Engineer: A phenylalanine is the only aromatic residue in this site on large ribosomal subunit protein bL12 from Shewanella halifaxensis.

The target sequence is: MSITKDQILEALAAMSVMEVVELIEAMEEKFGVSAAAAVVSGGGEAAAAEEKTEFDVILTSHGANKVAVIKALRGATGLGLKEAKTMAESSPIAVKEAISKEEADALKADLEAAGAEVEIK

The starting minibinder is: PSREEILESAAELILKAMEFEMLRERLQRILAAGKDGSEEGREQARRVMRAQNEAERALRRVKRLLAAQ

A model of the two together, with the target as the first chain:
């Protein structure tokens, strides 16, 4: 990484708030192909009232059906086939961190339906 | 939230996103070299996942600050 935080702050200071919003929207598209963000968060973010509002979803094992787990990981992360395969083979690995309870439960259910072993922390 | 808080959080998001992209490109090169299933590939995949999660966390923070405007 050859760019520093100060250089980014200088560039952002030259941008309008609307330009910053547009940049954020472009970054949402890059991360929005994560199926956990698109599929599991369709019910909204209502859990902010509880003390524990952030959860980590750990893939502890891909189980016997690695192909189905790879497909679920592609949906959850938006990554390519070989990347998702490598991640399934790298268990235990955190698939998502600091997401809502609803998102974590839905992702766990998807991965377990595919045959994976999953832990929410 | 002040304009400065929003700009600082956006800068952090951009840095995290750039780090994620760089690490993902390295993983893609490892895999293109036919090193599927190698220890190098697995360790790099873990780095990519950490970076993606950090960038997503930074994105959520920026969105919260913008929504509070």
């Amino acid at each position: 990484m050859s760019i520093t935080k100060d250089q980014i702050l200088e560039a952002l200071a030259a941008m309008s708030v609307m330009e910053v919003v547009e940049l954020i929207e472009a970054m949402e598209e890059k991360f929005g192909v994560s199926a956990a963000a698109a599929v599991v968060s369709g019910g909204g973010e209502a859990a902010a009232a509880e003390e524990k509002t952030e959860f980590d979803v750990i893939l502890t094992s891909h189980g016997a059906n690695k192909v189905a787990v790879i497909k679920a990981l592609r949906g959850a992360t938006g990554l390519g086939l070989k990347e998702a395969k490598t991640m399934a083979e790298s268990s235990p690995i955190a698939v998502k961190e600091a997401i809502s309870k609803e998102e974590a439960d839905a992702l766990k259910a998807d991965l377990e339906a595919a045959g994976a072993e999953v832990e929410i922390k | 939230p002040s304009r400065e808080e929003i700009l600082e959080s956006a800068a952090e998001l951009i840095l995290k996103a750039m780090e994620f992209e760089m690490l993902r490109e390295r993983l893609q090169r490892i895999l293109a070299a036919g090193k599927d299933g190698s220890e190098e590939g697995r360790e790099q995949a873990r780095r990519v996942m950490r970076a993606q999660n950090e960038a997503e966390r930074a994105l959520r923070r920026v969105k919260r600050l913008l929504a509070a405007q």

Analyst: Its two helices meet both nonpolar and charged target patches. All structures and outcomes here are predicted, with no binding measured.

Engineer: What do R42H, M49L and Q52K do?

Analyst: Predicted affinity is about the same, so the start remains the running best. His42 adds target Glu89, and Leu49 trades target Thr77 for Ala94. Lys52 gains packing against target Phe31 and Leu79, but repulsion from target Lys96 may offset that.

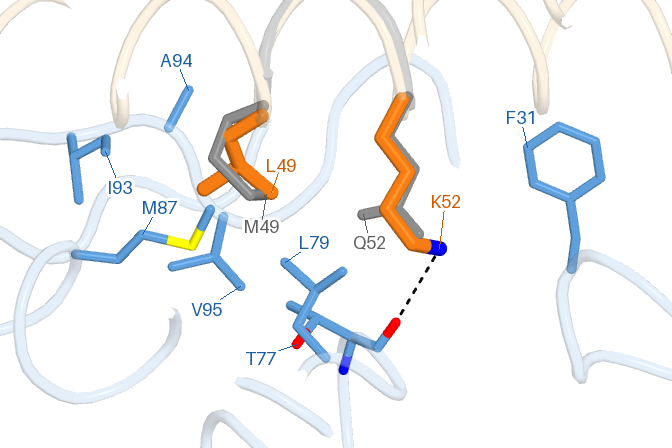
M49L and Q52K near target Phe31, Thr77 and Met87, with old side chains gray, new ones orange and target residues blue. These views use one predicted model apiece and draw its polar contacts as dashes; the discussion ignores those that don't recur across predictions.

Engineer: And A17V, R24H and D36Q?

Analyst: They lower predicted affinity and are dropped. Val17 adds target Met27, but His24 has only a hydrogen bond where arginine formed a salt bridge with target Glu83, and Gln36 loses the bridge to target Lys82. Those lost charge pairs probably outweigh the added packing.

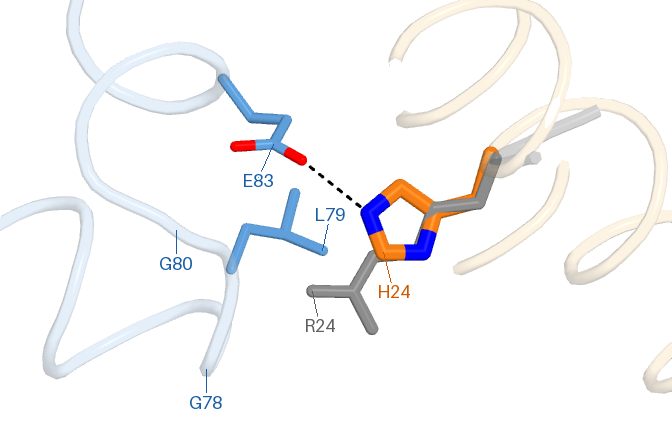
R24H beside target Leu79 and Glu83.

Engineer: What about A11M, E21D and L31W?

Analyst: Predicted affinity is far lower, so the start stays. Binder Ala11 sits against target Ile8 and Leu9, Glu21 pairs with target Lys30, and Leu31 rests on target Lys82 and Glu83. Larger side chains at 11 and 31 might crowd these spots, but no reliable complex emerges to show it.

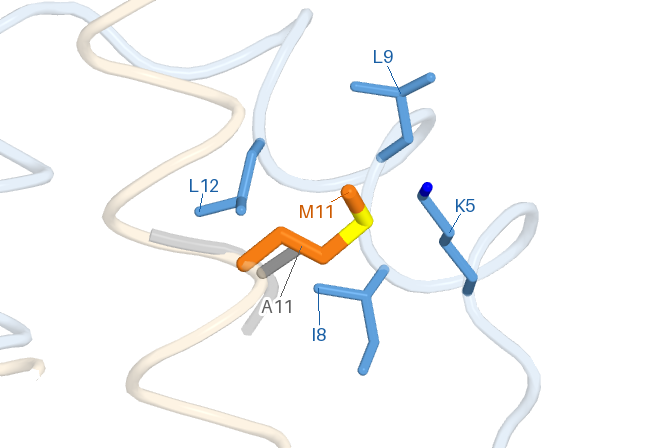
A11M near target Ile8, Leu9 and Leu12.

Engineer: How do E19R, M49L and V62L fare?

Analyst: Slightly higher predicted affinity makes this the running best. On the binder's second helix, Leu49 keeps target Met87 and Ile93, while position 62 moves from target Ile24 to Leu12 and Ala13. Position 19 has no lasting contact either way. Nonpolar fit may improve, though no mutation is isolated.

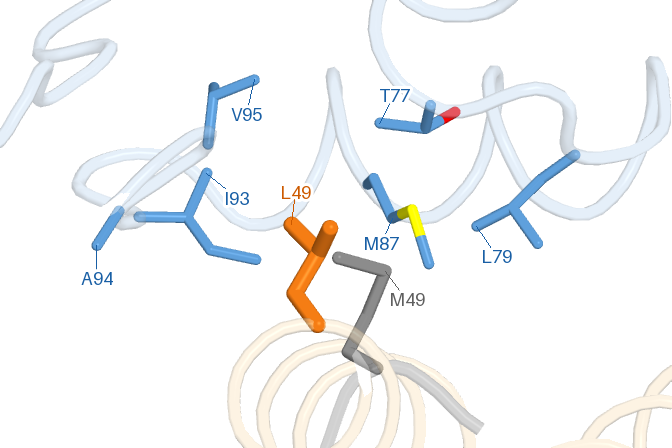
M49L among target Thr77, Met87 and Ile93.

Engineer: What follows from S38T, R42H, E43R and K63R?

Analyst: Predicted affinity is higher, and all four carry forward. His42 hydrogen-bonds to target Ser90 and touches its neighbor Glu89. Arg63 forms a salt bridge with target Glu28, where lysine had been touching target Ala13. These polar contacts plausibly help; binder positions 38 and 43 make no consistent contact.

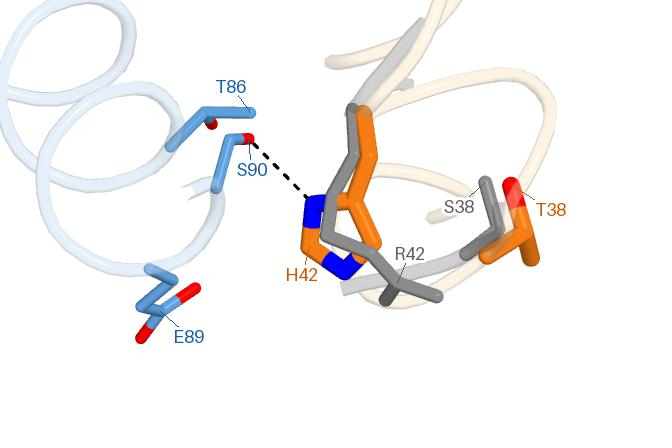
R42H and S38T near target Thr86, Glu89 and Ser90, with the old binder overlaid on the new pose.

Engineer: Suppose the mutations are L31I, H42R, L59V and R63K.

Analyst: Predicted affinity hardly moves, and the running best stands. Ile31 retains target Lys82 and Glu83, while Arg42 loses the hydrogen bond to target Ser90. The binder shifts, its positions 59 and 63 leaving target Glu28 for Val17. New packing on target Leu9 may compensate.

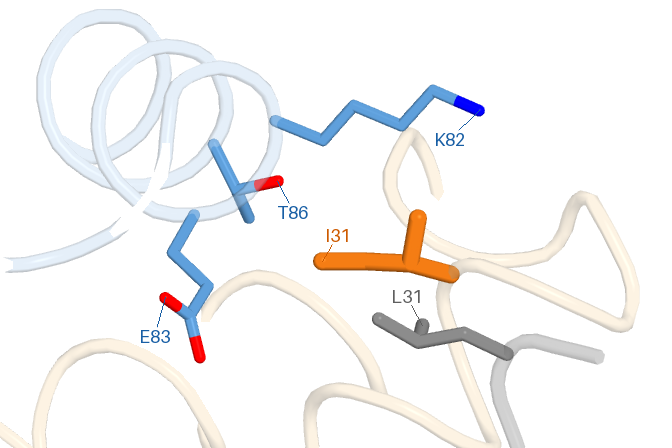
L31I beside target Lys82, Glu83 and Thr86.

Engineer: What happens with L13F, E21S and Q52K?

Analyst: This step gives slightly lower predicted affinity and is set aside. Phe13 extends from target Met27 to Ile24 and Val33, and Ser21 exchanges the salt bridge with target Lys30 for contact with target Phe31. Lys52 again approaches target Lys96, a possible electrostatic cost.

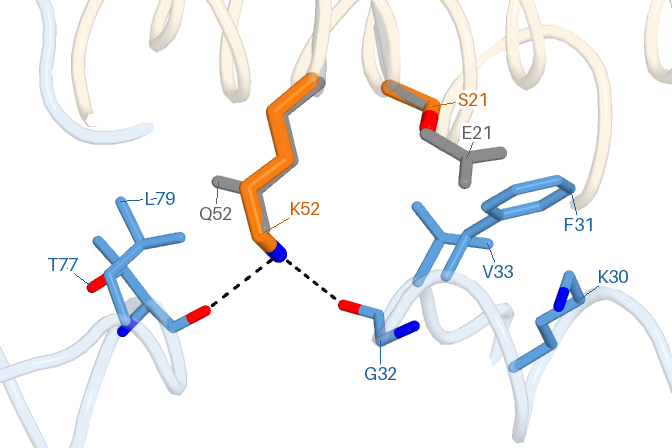
Q52K and E21S near target Lys30, Phe31 and Thr77.

Engineer: And R3E, D36G and N53Q?

Analyst: Predicted affinity is much lower, so none is kept. In the running best, Arg3 hydrogen-bonds to the target backbone at Ala13, Asn53 does so at target Val95 and Glu97, and loop residue Asp36 pairs with target Lys85. Longer glutamine could spoil that backbone bonding, but the variant cannot be placed confidently.

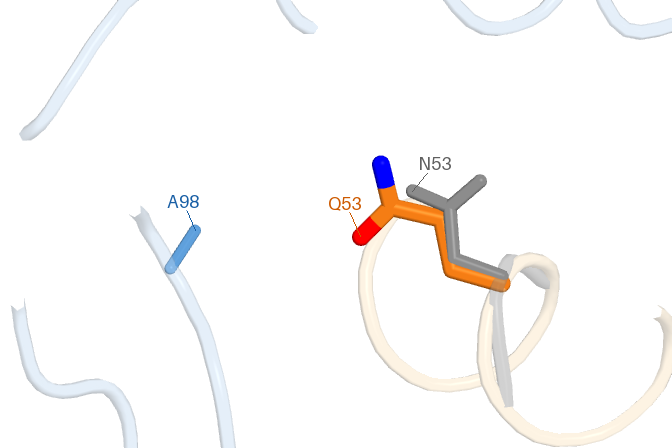
N53Q near target Ala98, with the old binder overlaid on the new pose.

Engineer: How about L15W, E21W and Q69F?

Analyst: The result is lower predicted affinity, leaving the running best in place. Trp15 reaches target Met1 and Ile3, Trp21 meets target Phe31, and terminal Phe69 settles against target Val17. However, the bridge to target Lys30 and binder His42's hydrogen bond disappear, and the aromatic packing apparently fails to compensate.

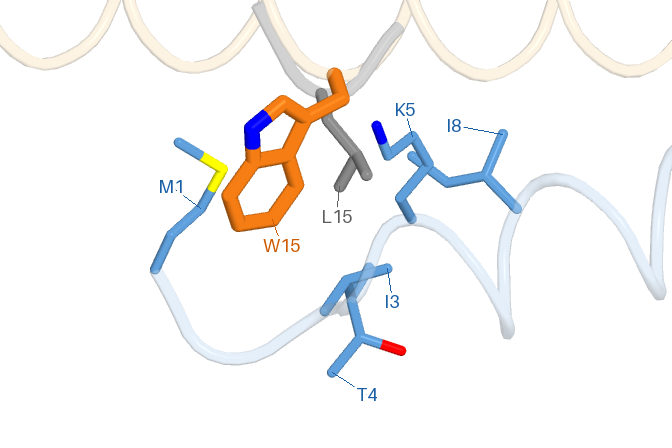
L15W among target Met1, Ile3 and Ile8.

Engineer: What comes of E21I, Q28Y, E56M and L66M?

Analyst: They leave predicted affinity far lower and are discarded. Three replace polar partners of target Lys30, Glu83 and Lys96, while Met66 replaces a leucine lying against target Val21. Greasier side chains may suit those charges poorly, though there is no dependable pose to inspect.

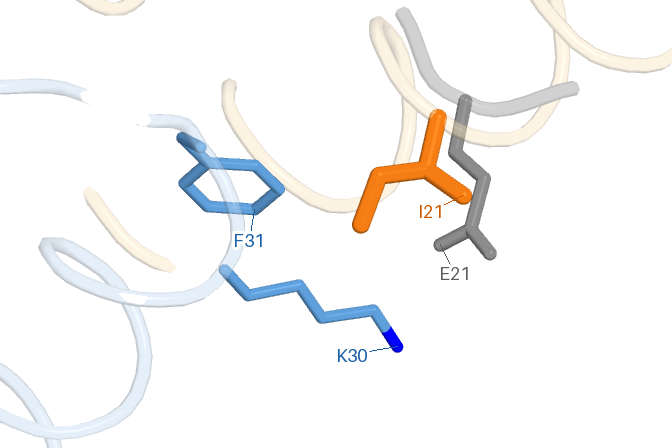
E21I beside target Lys30 and Phe31.

Engineer: Where do R3E, A11I and L49M lead?

Analyst: To essentially unchanged predicted affinity, so the running best holds. Glu3 and Ile11 lose their contacts with target Ala13 and Leu9, while Met49 adds target Thr77 and Val95, perhaps balancing them. This suggests R3E alone does not explain the earlier large drop.

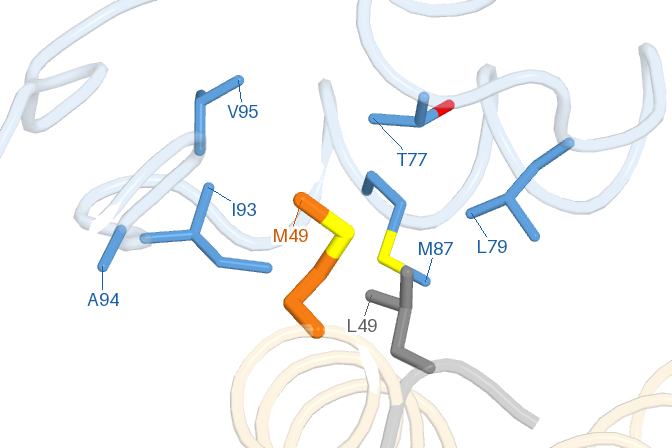
L49M among target Thr77, Met87, Ile93 and Val95.

Engineer: And L13K, L31H and R57D?

Analyst: Predicted affinity is sharply lower, and they are not retained. The original side chains lie against the target at Met27, at Lys82 and Glu83, and at Ala98, respectively. A charge beside nonpolar Met27 could be costly, but without a trustworthy pose the cause stays open.

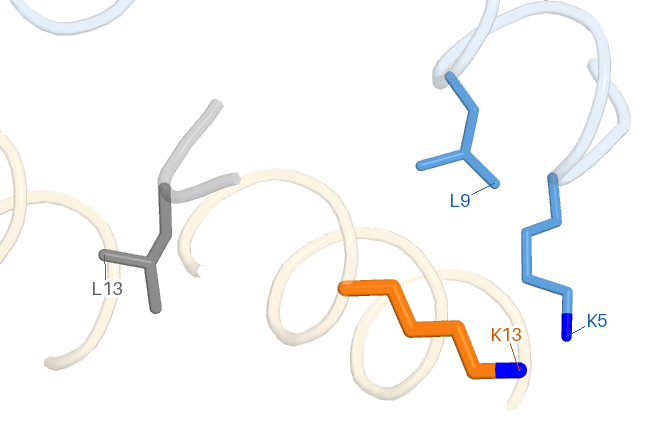
L13K near target Lys5 and Leu9, with the old binder overlaid on the new pose.

Engineer: What do L13F, E21S and L31I give?

Analyst: Slightly higher predicted affinity and a new running best. Phe13 spans target Ile24, Met27 and Val33, Ser21 leaves target Lys30 for Phe31, and Ile31 preserves leucine's contacts. The earlier step with L13F and E21S carried Q52K instead of L31I, so keeping Gln52, adding Ile31, or both may explain the difference.

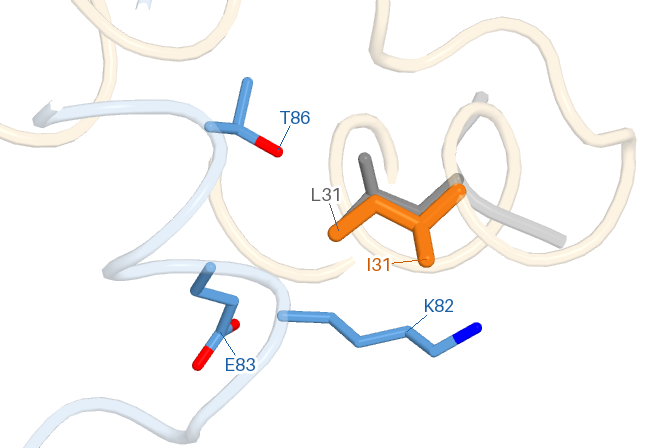
L31I near target Lys82 and Glu83.

Engineer: What about F13L, I31L, L49M and R63K?

Analyst: These reversions lower predicted affinity and are not adopted. The binder shifts: Leu13 only grazes target Leu12 and Val20, and Lys63 loses the bridge to target Glu28. Leu31 keeps its partners and Met49 adds target Thr77 and Val95, seemingly too little to make up the losses.

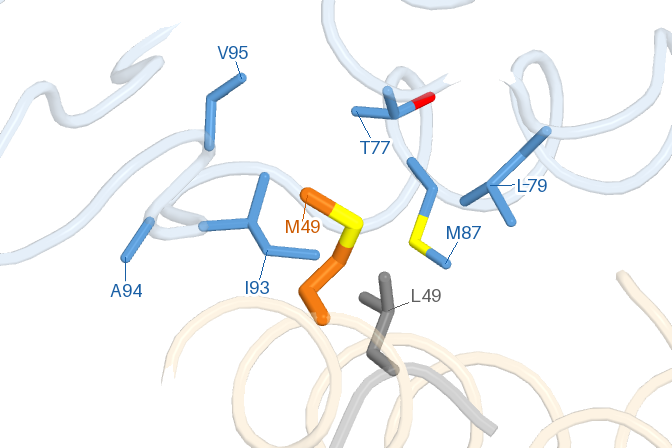
L49M near target Thr77, Met87 and Val95.

Engineer: Which design is best overall?

Analyst: The one carrying L13F, E19R, E21S, L31I, S38T, R42H, E43R, M49L, V62L and K63R. Its predicted affinity is far higher than the start's, with a confidently modelled interface.

Its sequence is: PSREEILESAAEFILKAMRFSMLRERLQRIIAAGKDGTEEGHRQARRVLRAQNEAERALRRLRRLLAAQ

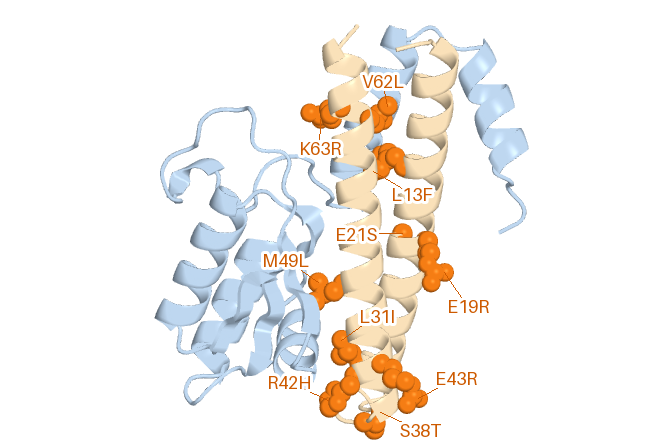
The final complex, with the target pale blue, the binder pale orange and side chains that differ from the start as orange spheres.

Engineer: What does this target want from a binder?

Analyst: The predictions favor a nonpolar face on the first helix. Binder Leu7, Ala11, Ile14 and Leu15 cover the target helix around Ile8 and Leu12, Phe13 spreads over target Met27 and its neighbors, and small residues at 17 and 21 meet target Phe31. Elsewhere, aliphatic side chains suit binder positions 31, 49, 62 and 66.

They also favor matched polar partners: binder Arg24 and Gln28 for target Glu83, Glu56 for target Lys96, Arg63 for target Glu28, and Gln52 and Asn53 for the target backbone.

They lean against lysine at binder positions 13 or 52, rings at 31, and trading several polar contacts for hydrophobic bulk. Because the mutations come in groups, each single-position preference remains an inference.